The target is a GNAT-family acetyltransferase from Marinobacter: MSVATKELCLVPVQPDKAGLLKELFVEMAKTIELRHPVSAKESDIRENFLSGEPGLAWFINFDGEIVGYVTGYTGINSSRAQPILFIDDIYLKESARRRGLGEKVIDELKTIAKGLACRELRWQALKTNVGAQRFYQKIRADKSDAAIDYAISL

The starting binder is a nanobody, numbered sequentially like the target: QVQLVESGGGLVQPGGSLRLSCAASGFTISEAVVGWYRQAPGKQRELVARFTGLDVAKYADSVKGRFTISGDNAKNTVYLQMNSLKPEDTAVYYCNALLFESPGSLRFENYWGQGTQVTVSS

Predicted starting complex, target first:
Amino acid sequence: MSVATKELCLVPVQPDKAGLLKELFVEMAKTIELRHPVSAKESDIRENFLSGEPGLAWFINFDGEIVGYVTGYTGINSSRAQPILFIDDIYLKESARRRGLGEKVIDELKTIAKGLACRELRWQALKTNVGAQRFYQKIRADKSDAAIDYAISL
Amino acid sequence: QVQLVESGGGLVQPGGSLRLSCAASGFTISEAVVGWYRQAPGKQRELVARFTGLDVAKYADSVKGRFTISGDNAKNTVYLQMNSLKPEDTAVYYCNALLFESPGSLRFENYWGQGTQVTVSS
Repeated sequence: MSVATKELCLVPVQPDKAGLLKELFVEMAKTIELRHPVSAKESDIRENFLSGEPGLAWFINFDGEIVGYVTGYTGINSSRAQPILFIDDIYLKESARRRGLGEKVIDELKTIAKGLACRELRWQALKTNVGAQRFYQKIRADKSDAAIDYAISL
Repeated sequence: QVQLVESGGGLVQPGGSLRLSCAASGFTISEAVVGWYRQAPGKQRELVARFTGLDVAKYADSVKGRFTISGDNAKNTVYLQMNSLKPEDTAVYYCNALLFESPGSLRFENYWGQGTQVTVSS
């Protein structure tokens, strides 16, 4: 009996799926108990993630199911003058966890980053998200806490 | 209706080249994840090359450096350039497109062409 290919794919989110992506943003926010509601409008999602800049977005497909999403953007490491791929969110639905899919997502992102001539794949984890941090340690991602994050609202 | 039509297969000597074409209709190739798979007799269908977003391609280790996937949005066609062919590349090559089943669906569906035979033999 031939076994169908069970491959994890990152599928670029098309503009007509902005609403579905927003639903997944809300789902992730509930999962990590984010204090502020998701304020992203569908129109902002279409303009900023689904037009190719500044942000990038993918659905995570496994076995025909949407099992989560990834968002990110390209940036630059100034001291090396090298592009980086920064991941803003990696979200897997609870039903898809503990099945090795997270590592497959990272592997797909490594391929994408290399194809974009990026020399680094970077992301952050909430200090309270111990489960995500344990996973990143398992895949041997380098951790750094040397910097403090500053912002001014405009 | 979604349709994928492969062409360009054939018989070639080791070291030769072939270019496969996959003409798509019923969707635009930019809205899907399009790629090439192959199946040799008695083996499972395996990934050869596919897009991973933007213009980035993913390749099976066995074909890296020899095969190149590319797309032509104007012709709605995806290609596989196969160089330095080996007997181990002998298989039926299938075009695949992964896209939503319908506009309102939460499920992706794989659509397949009927395949094109590539035979590499001395």

Every structure and change in binding described here is a computed prediction, not a measurement.

## V56→R + P103→F

The binder's V56, in CDR2, rests against the target's T111, I112, G115 and L116, while P103, in CDR3, makes a backbone hydrogen bond to target K17. Where does V56→R + P103→F stand relative to the running best, for now the starting design?

Far behind in predicted binding, with no reliable pose. Arginine may suit that largely nonpolar helix face poorly, or the loop may need proline's rigidity; the pair cannot tell us which.

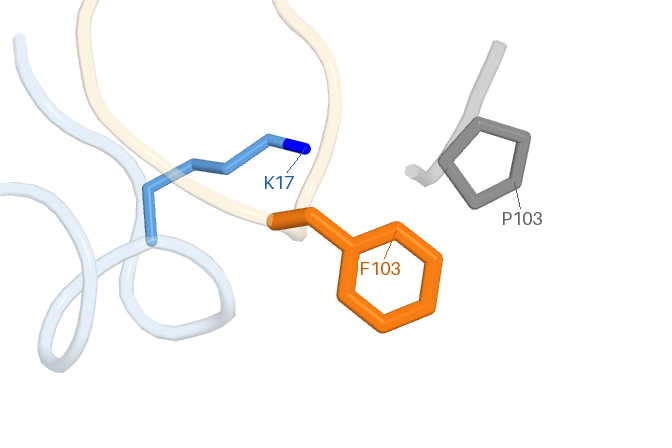
P103→F beside target K17, overlaid on the earlier pose, with the old side chain gray, the new one orange and target residues blue. Dashes in these pictures mark polar contacts in a single prediction; the text counts only contacts that most of the models share.

## S102→W

S102, in CDR3, only grazes target K17. Is S102→W predicted to bind better, worse or the same?

Far worse, and the model cannot place it with confidence. The small lost contact hardly explains this; perhaps the loop has no room for tryptophan.

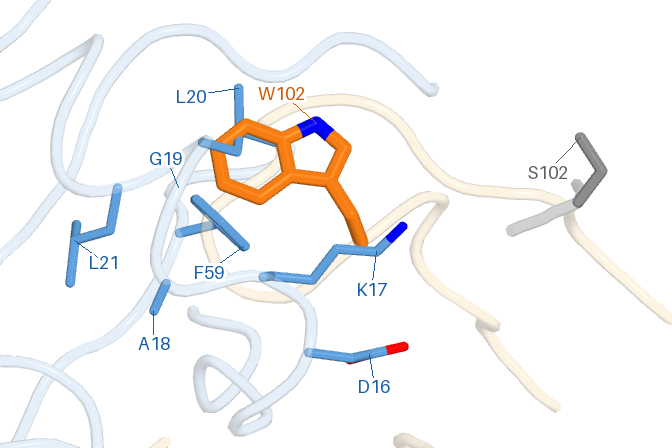
S102→W overlaid on the earlier pose, near target D16, K17, L20 and F59.

## F100→Y + F108→S

In CDR3, F100 lies against target K17, L20, F59 and I66. F108 touches target V11, F59, N61, G64 and I66, and its backbone hydrogen-bonds to that of G64. Does F100→Y + F108→S tend to improve or spoil binding?

It spoils predicted binding badly, leaving no dependable pose. Both mutations bring hydroxyls to a largely hydrophobic patch, and serine also gives up bulk, so either could be responsible.

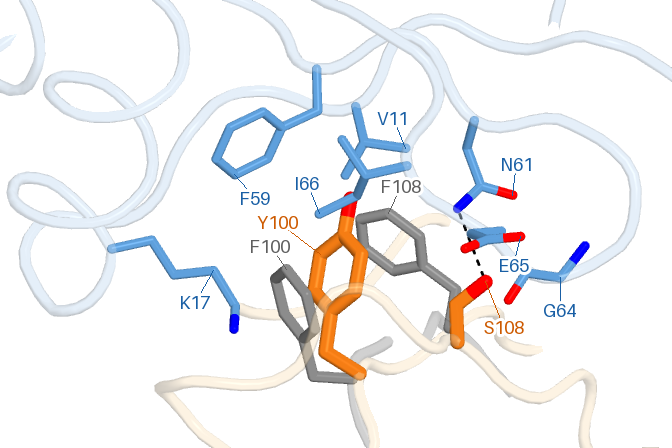
F100→Y + F108→S among target V11, K17, F59, N61 and I66.

## R107→S

R107, in CDR3, touches target G64 and forms a salt bridge with E65. After R107→S, does the nanobody bind more or less avidly?

Less avidly, the prediction says, and its placement is uncertain. Serine has neither arginine's charge nor its reach, which plausibly matters beside the target's acidic D63 and E65.

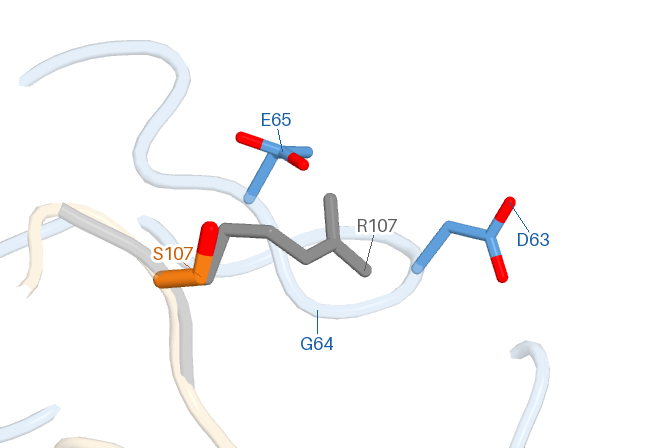
R107→S near target D63, G64 and E65.

## S105→I

S105, also in CDR3, just brushes target K17. Does S105→I weaken or strengthen the association?

It is predicted to weaken it greatly, and no trustworthy pose emerges. The contacts offer little explanation, though a branched side chain might disturb the loop's shape.

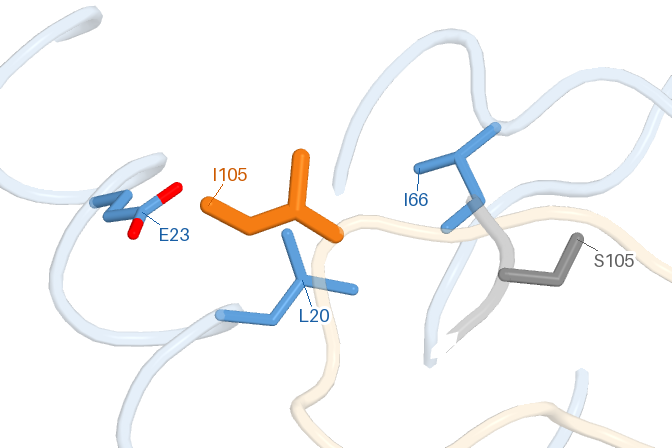
S105→I overlaid on the earlier pose, near target L20, E23 and I66.

## L54→D + L98→N

The binder's L54, in CDR2, meets target L56 and L116, and its L98, in CDR3, meets target C9 and N61. Where does L54→D + L98→N stand against the running best?

Far behind, by prediction, with no settled pose. Burying aspartate against leucines should be costly, and asparagine removes more nonpolar surface, but their shares cannot be separated.

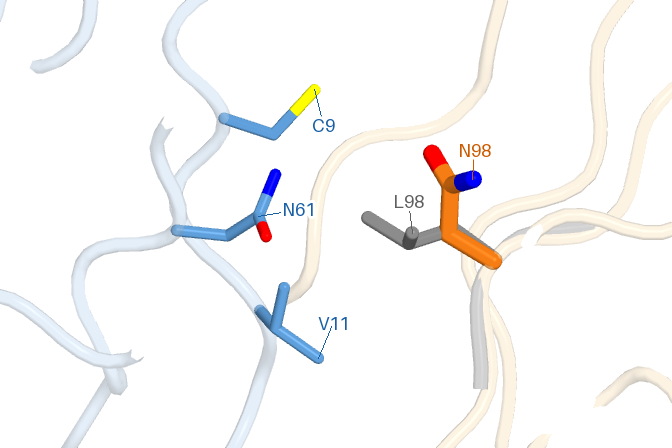
L98→N overlaid on the earlier pose, near target C9, V11 and N61.

## V33→L

V33, in CDR1, sits against target V11. Is V33→L better, worse or the same for binding?

Far worse in the model, which finds no convincing pose. Both residues are hydrophobic, so shape is the likely issue: leucine reaches farther and may crowd the target's strand.

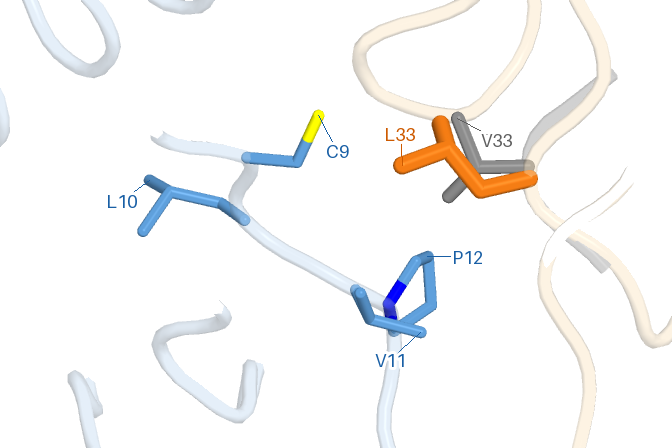
V33→L overlaid on the earlier pose, beside target C9, L10, V11 and P12.

## V33→L + F108→Y

The binder's V33 and F108 both touch target V11, and F108 also reaches F59, N61, G64 and I66. Does V33→L + F108→Y improve or spoil binding?

It is computed to spoil it severely, again without a reliable pose. V33→L does that alone, so we learn little about tyrosine at 108.

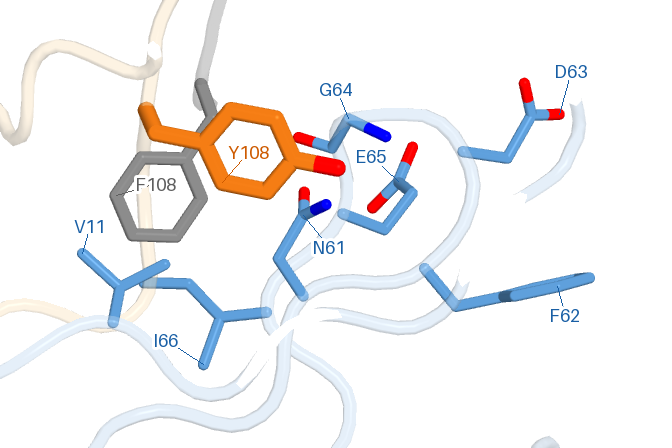
F108→Y overlaid on the earlier pose, near target V11, N61, G64 and I66.

## F108→Q

Now F108 changes alone, in its site among target V11, F59 and I66. After F108→Q, is binding more or less avid?

Less avid, as modelled, and the pose is doubtful. Glutamine's polar amide is probably a poor partner for those hydrophobic residues.

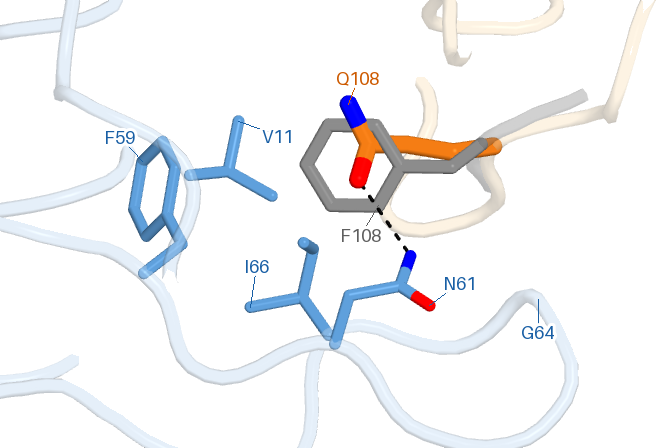
F108→Q among target V11, F59, N61, G64 and I66.

## L106→Y

L106, in CDR3, leans on target L20. Does L106→Y weaken or strengthen the association?

It strengthens it, in the prediction, and this mutant becomes the running best. Y106 keeps the L20 contact and hydrogen-bonds to target E23. Tyrosine seems to suit a helix offering both a nonpolar surface and a carboxylate. Elsewhere, binder R45 gains contact with target V3, while binder V56 and L98 lose target L116 and C9, respectively.

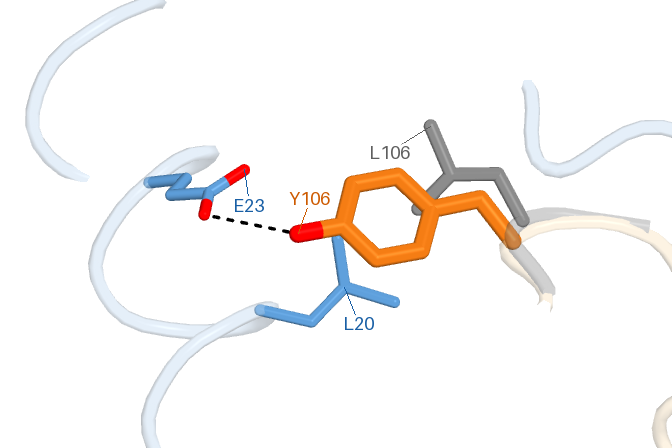
L106→Y beside target L20 and E23.

## K58→R

K58, in CDR2, forms salt bridges with target E7 and E108. Where does K58→R stand relative to the running best, which now carries Y106?

About level in predicted binding, so lysine stays. R58 bridges to target D107 and E108, hydrogen-bonds to D107's backbone and to T111, and rests against T111. But the E7 bridge goes, as do binder T52's hydrogen bond to target E108 and binder V56's contact with target I112. Gains and losses apparently cancel.

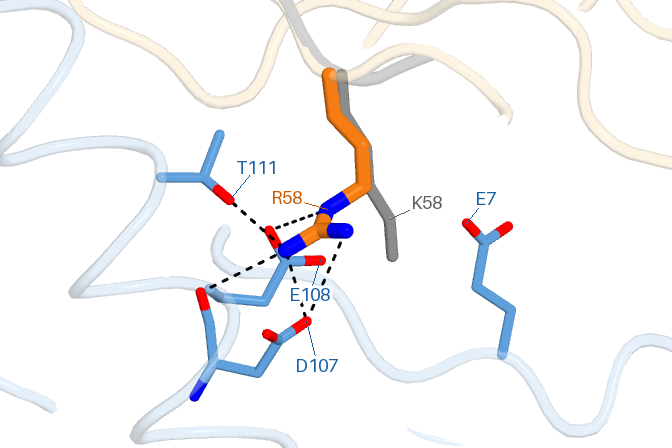
K58→R among target E7, D107, E108 and T111.

## R50→Q

R50, in CDR2, bridges to target E7 and E108, touches C9 and hydrogen-bonds to the backbone of L8. Is R50→Q better, worse or the same?

Far worse, by prediction, with no secure pose. Glutamine can hydrogen-bond, but it is shorter and neutral, so the two glutamates probably need the positive charge.

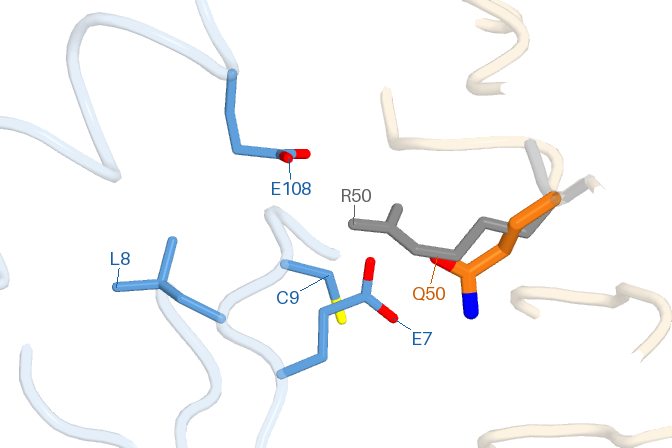
R50→Q overlaid on the earlier pose, near target E7, L8, C9 and E108.

## E31→Y + F108→L

In the running best, CDR1's E31 scarcely reaches target Q14, while F108 occupies its site by target V11, F59 and I66. Does E31→Y + F108→L tend to improve or spoil binding?

It improves predicted binding, and both mutations are carried forward. Y31 lies against target Q14 and P15. L108 loses F59 but keeps the other contacts, including the backbone bond to G64. Binder V33 and W112 gain target C9 and S2, respectively, while binder T52 loses its hydrogen bond to target E108. Neither mutation can claim the credit alone, but leucine's acceptability, set against glutamine, suggests that 108 needs a nonpolar side chain, not necessarily a ring.

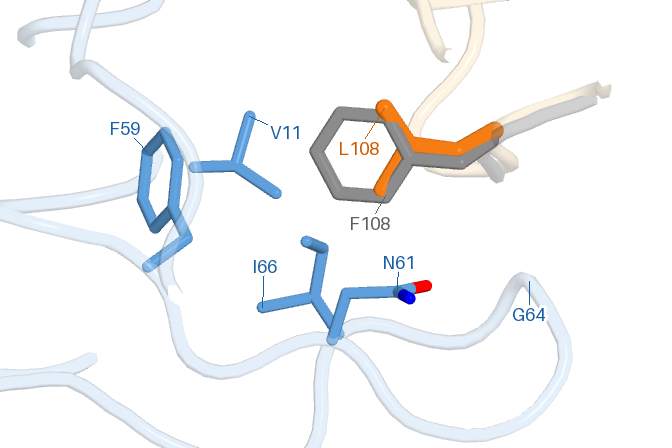
F108→L among target V11, F59, N61, G64 and I66.

## S105→D

S105 still makes only glancing contact with target K17. After S105→D, does the nanobody bind more or less avidly?

Less avidly, the model suggests, so serine stays. D105 also merely grazes K17, forming no salt bridge. Farther away, binder R50, V56 and K58 lose contacts with target C9, T111 and E7, respectively. With isoleucine also unfavorable, serine may matter for the loop's shape, though the local contacts do not show why.

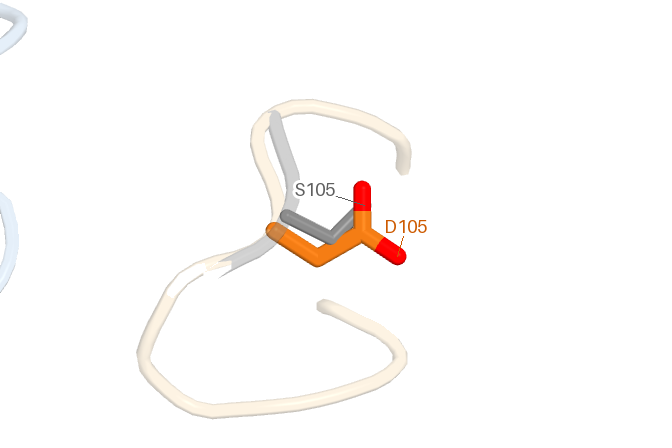
S105→D, with no target residue close enough to be drawn.

## T52→A

T52, in CDR2, rests on target I112. Does T52→A weaken or strengthen the association?

It is predicted to strengthen it, and the mutation is kept. A52 only skims target L10, E108, T111 and I112, and binder Y37 loses contact with target T5. These contacts do not explain the gain; perhaps a smaller side chain lets CDR2 settle more comfortably.

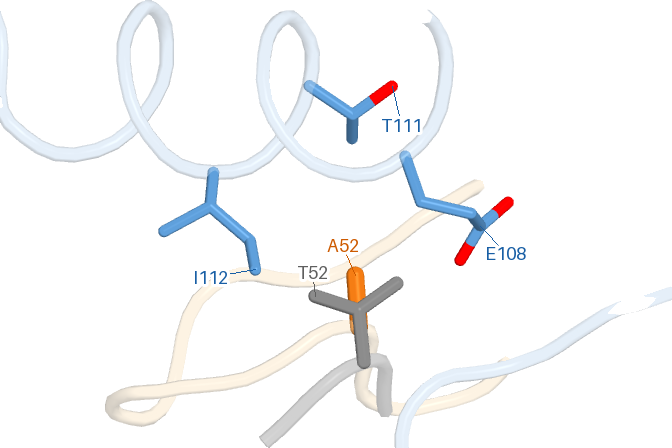
T52→A near target E108, T111 and I112.

## What the predictions favor

The best design carries E31→Y + T52→A + L106→Y + F108→L, has a confidently modelled interface, and is predicted to bind far better than the start: QVQLVESGGGLVQPGGSLRLSCAASGFTISYAVVGWYRQAPGKQRELVARFAGLDVAKYADSVKGRFTISGDNAKNTVYLQMNSLKPEDTAVYYCNALLFESPGSYRLENYWGQGTQVTVSS

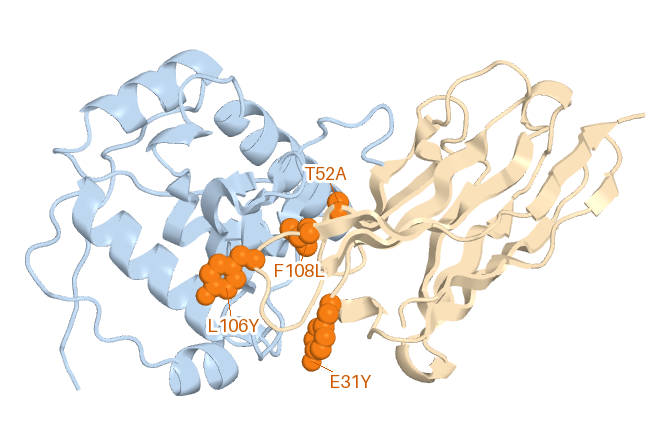
The final complex, with the target pale blue, the binder pale orange and the side chains that differ from the start as orange spheres.

The predictions favor hydrophobic side chains at binder 100 and 108, over the target patch of V11, L20, F59 and I66, with the backbone of 108 bonded to target G64. Binder L54 and V56 cover a second nonpolar patch around target I112 and L116, though each was changed only in a pair. The target's E7 and E108 call for positive charge: arginine at binder 50, and lysine or arginine at 58.

Tyrosine is favored at binder 106, where it reaches both L20 and E23 of the target, and alanine at 52. Tyrosine at 31 fits against target Q14 and P15, although its own contribution is untested. Arginine is preferred to serine at 107, even though its salt bridge is absent from the final model.

The predictions argue against neutralizing binder R50, making 108 polar, lengthening V33, or putting larger residues at S102 and S105, however little those serines touch the target.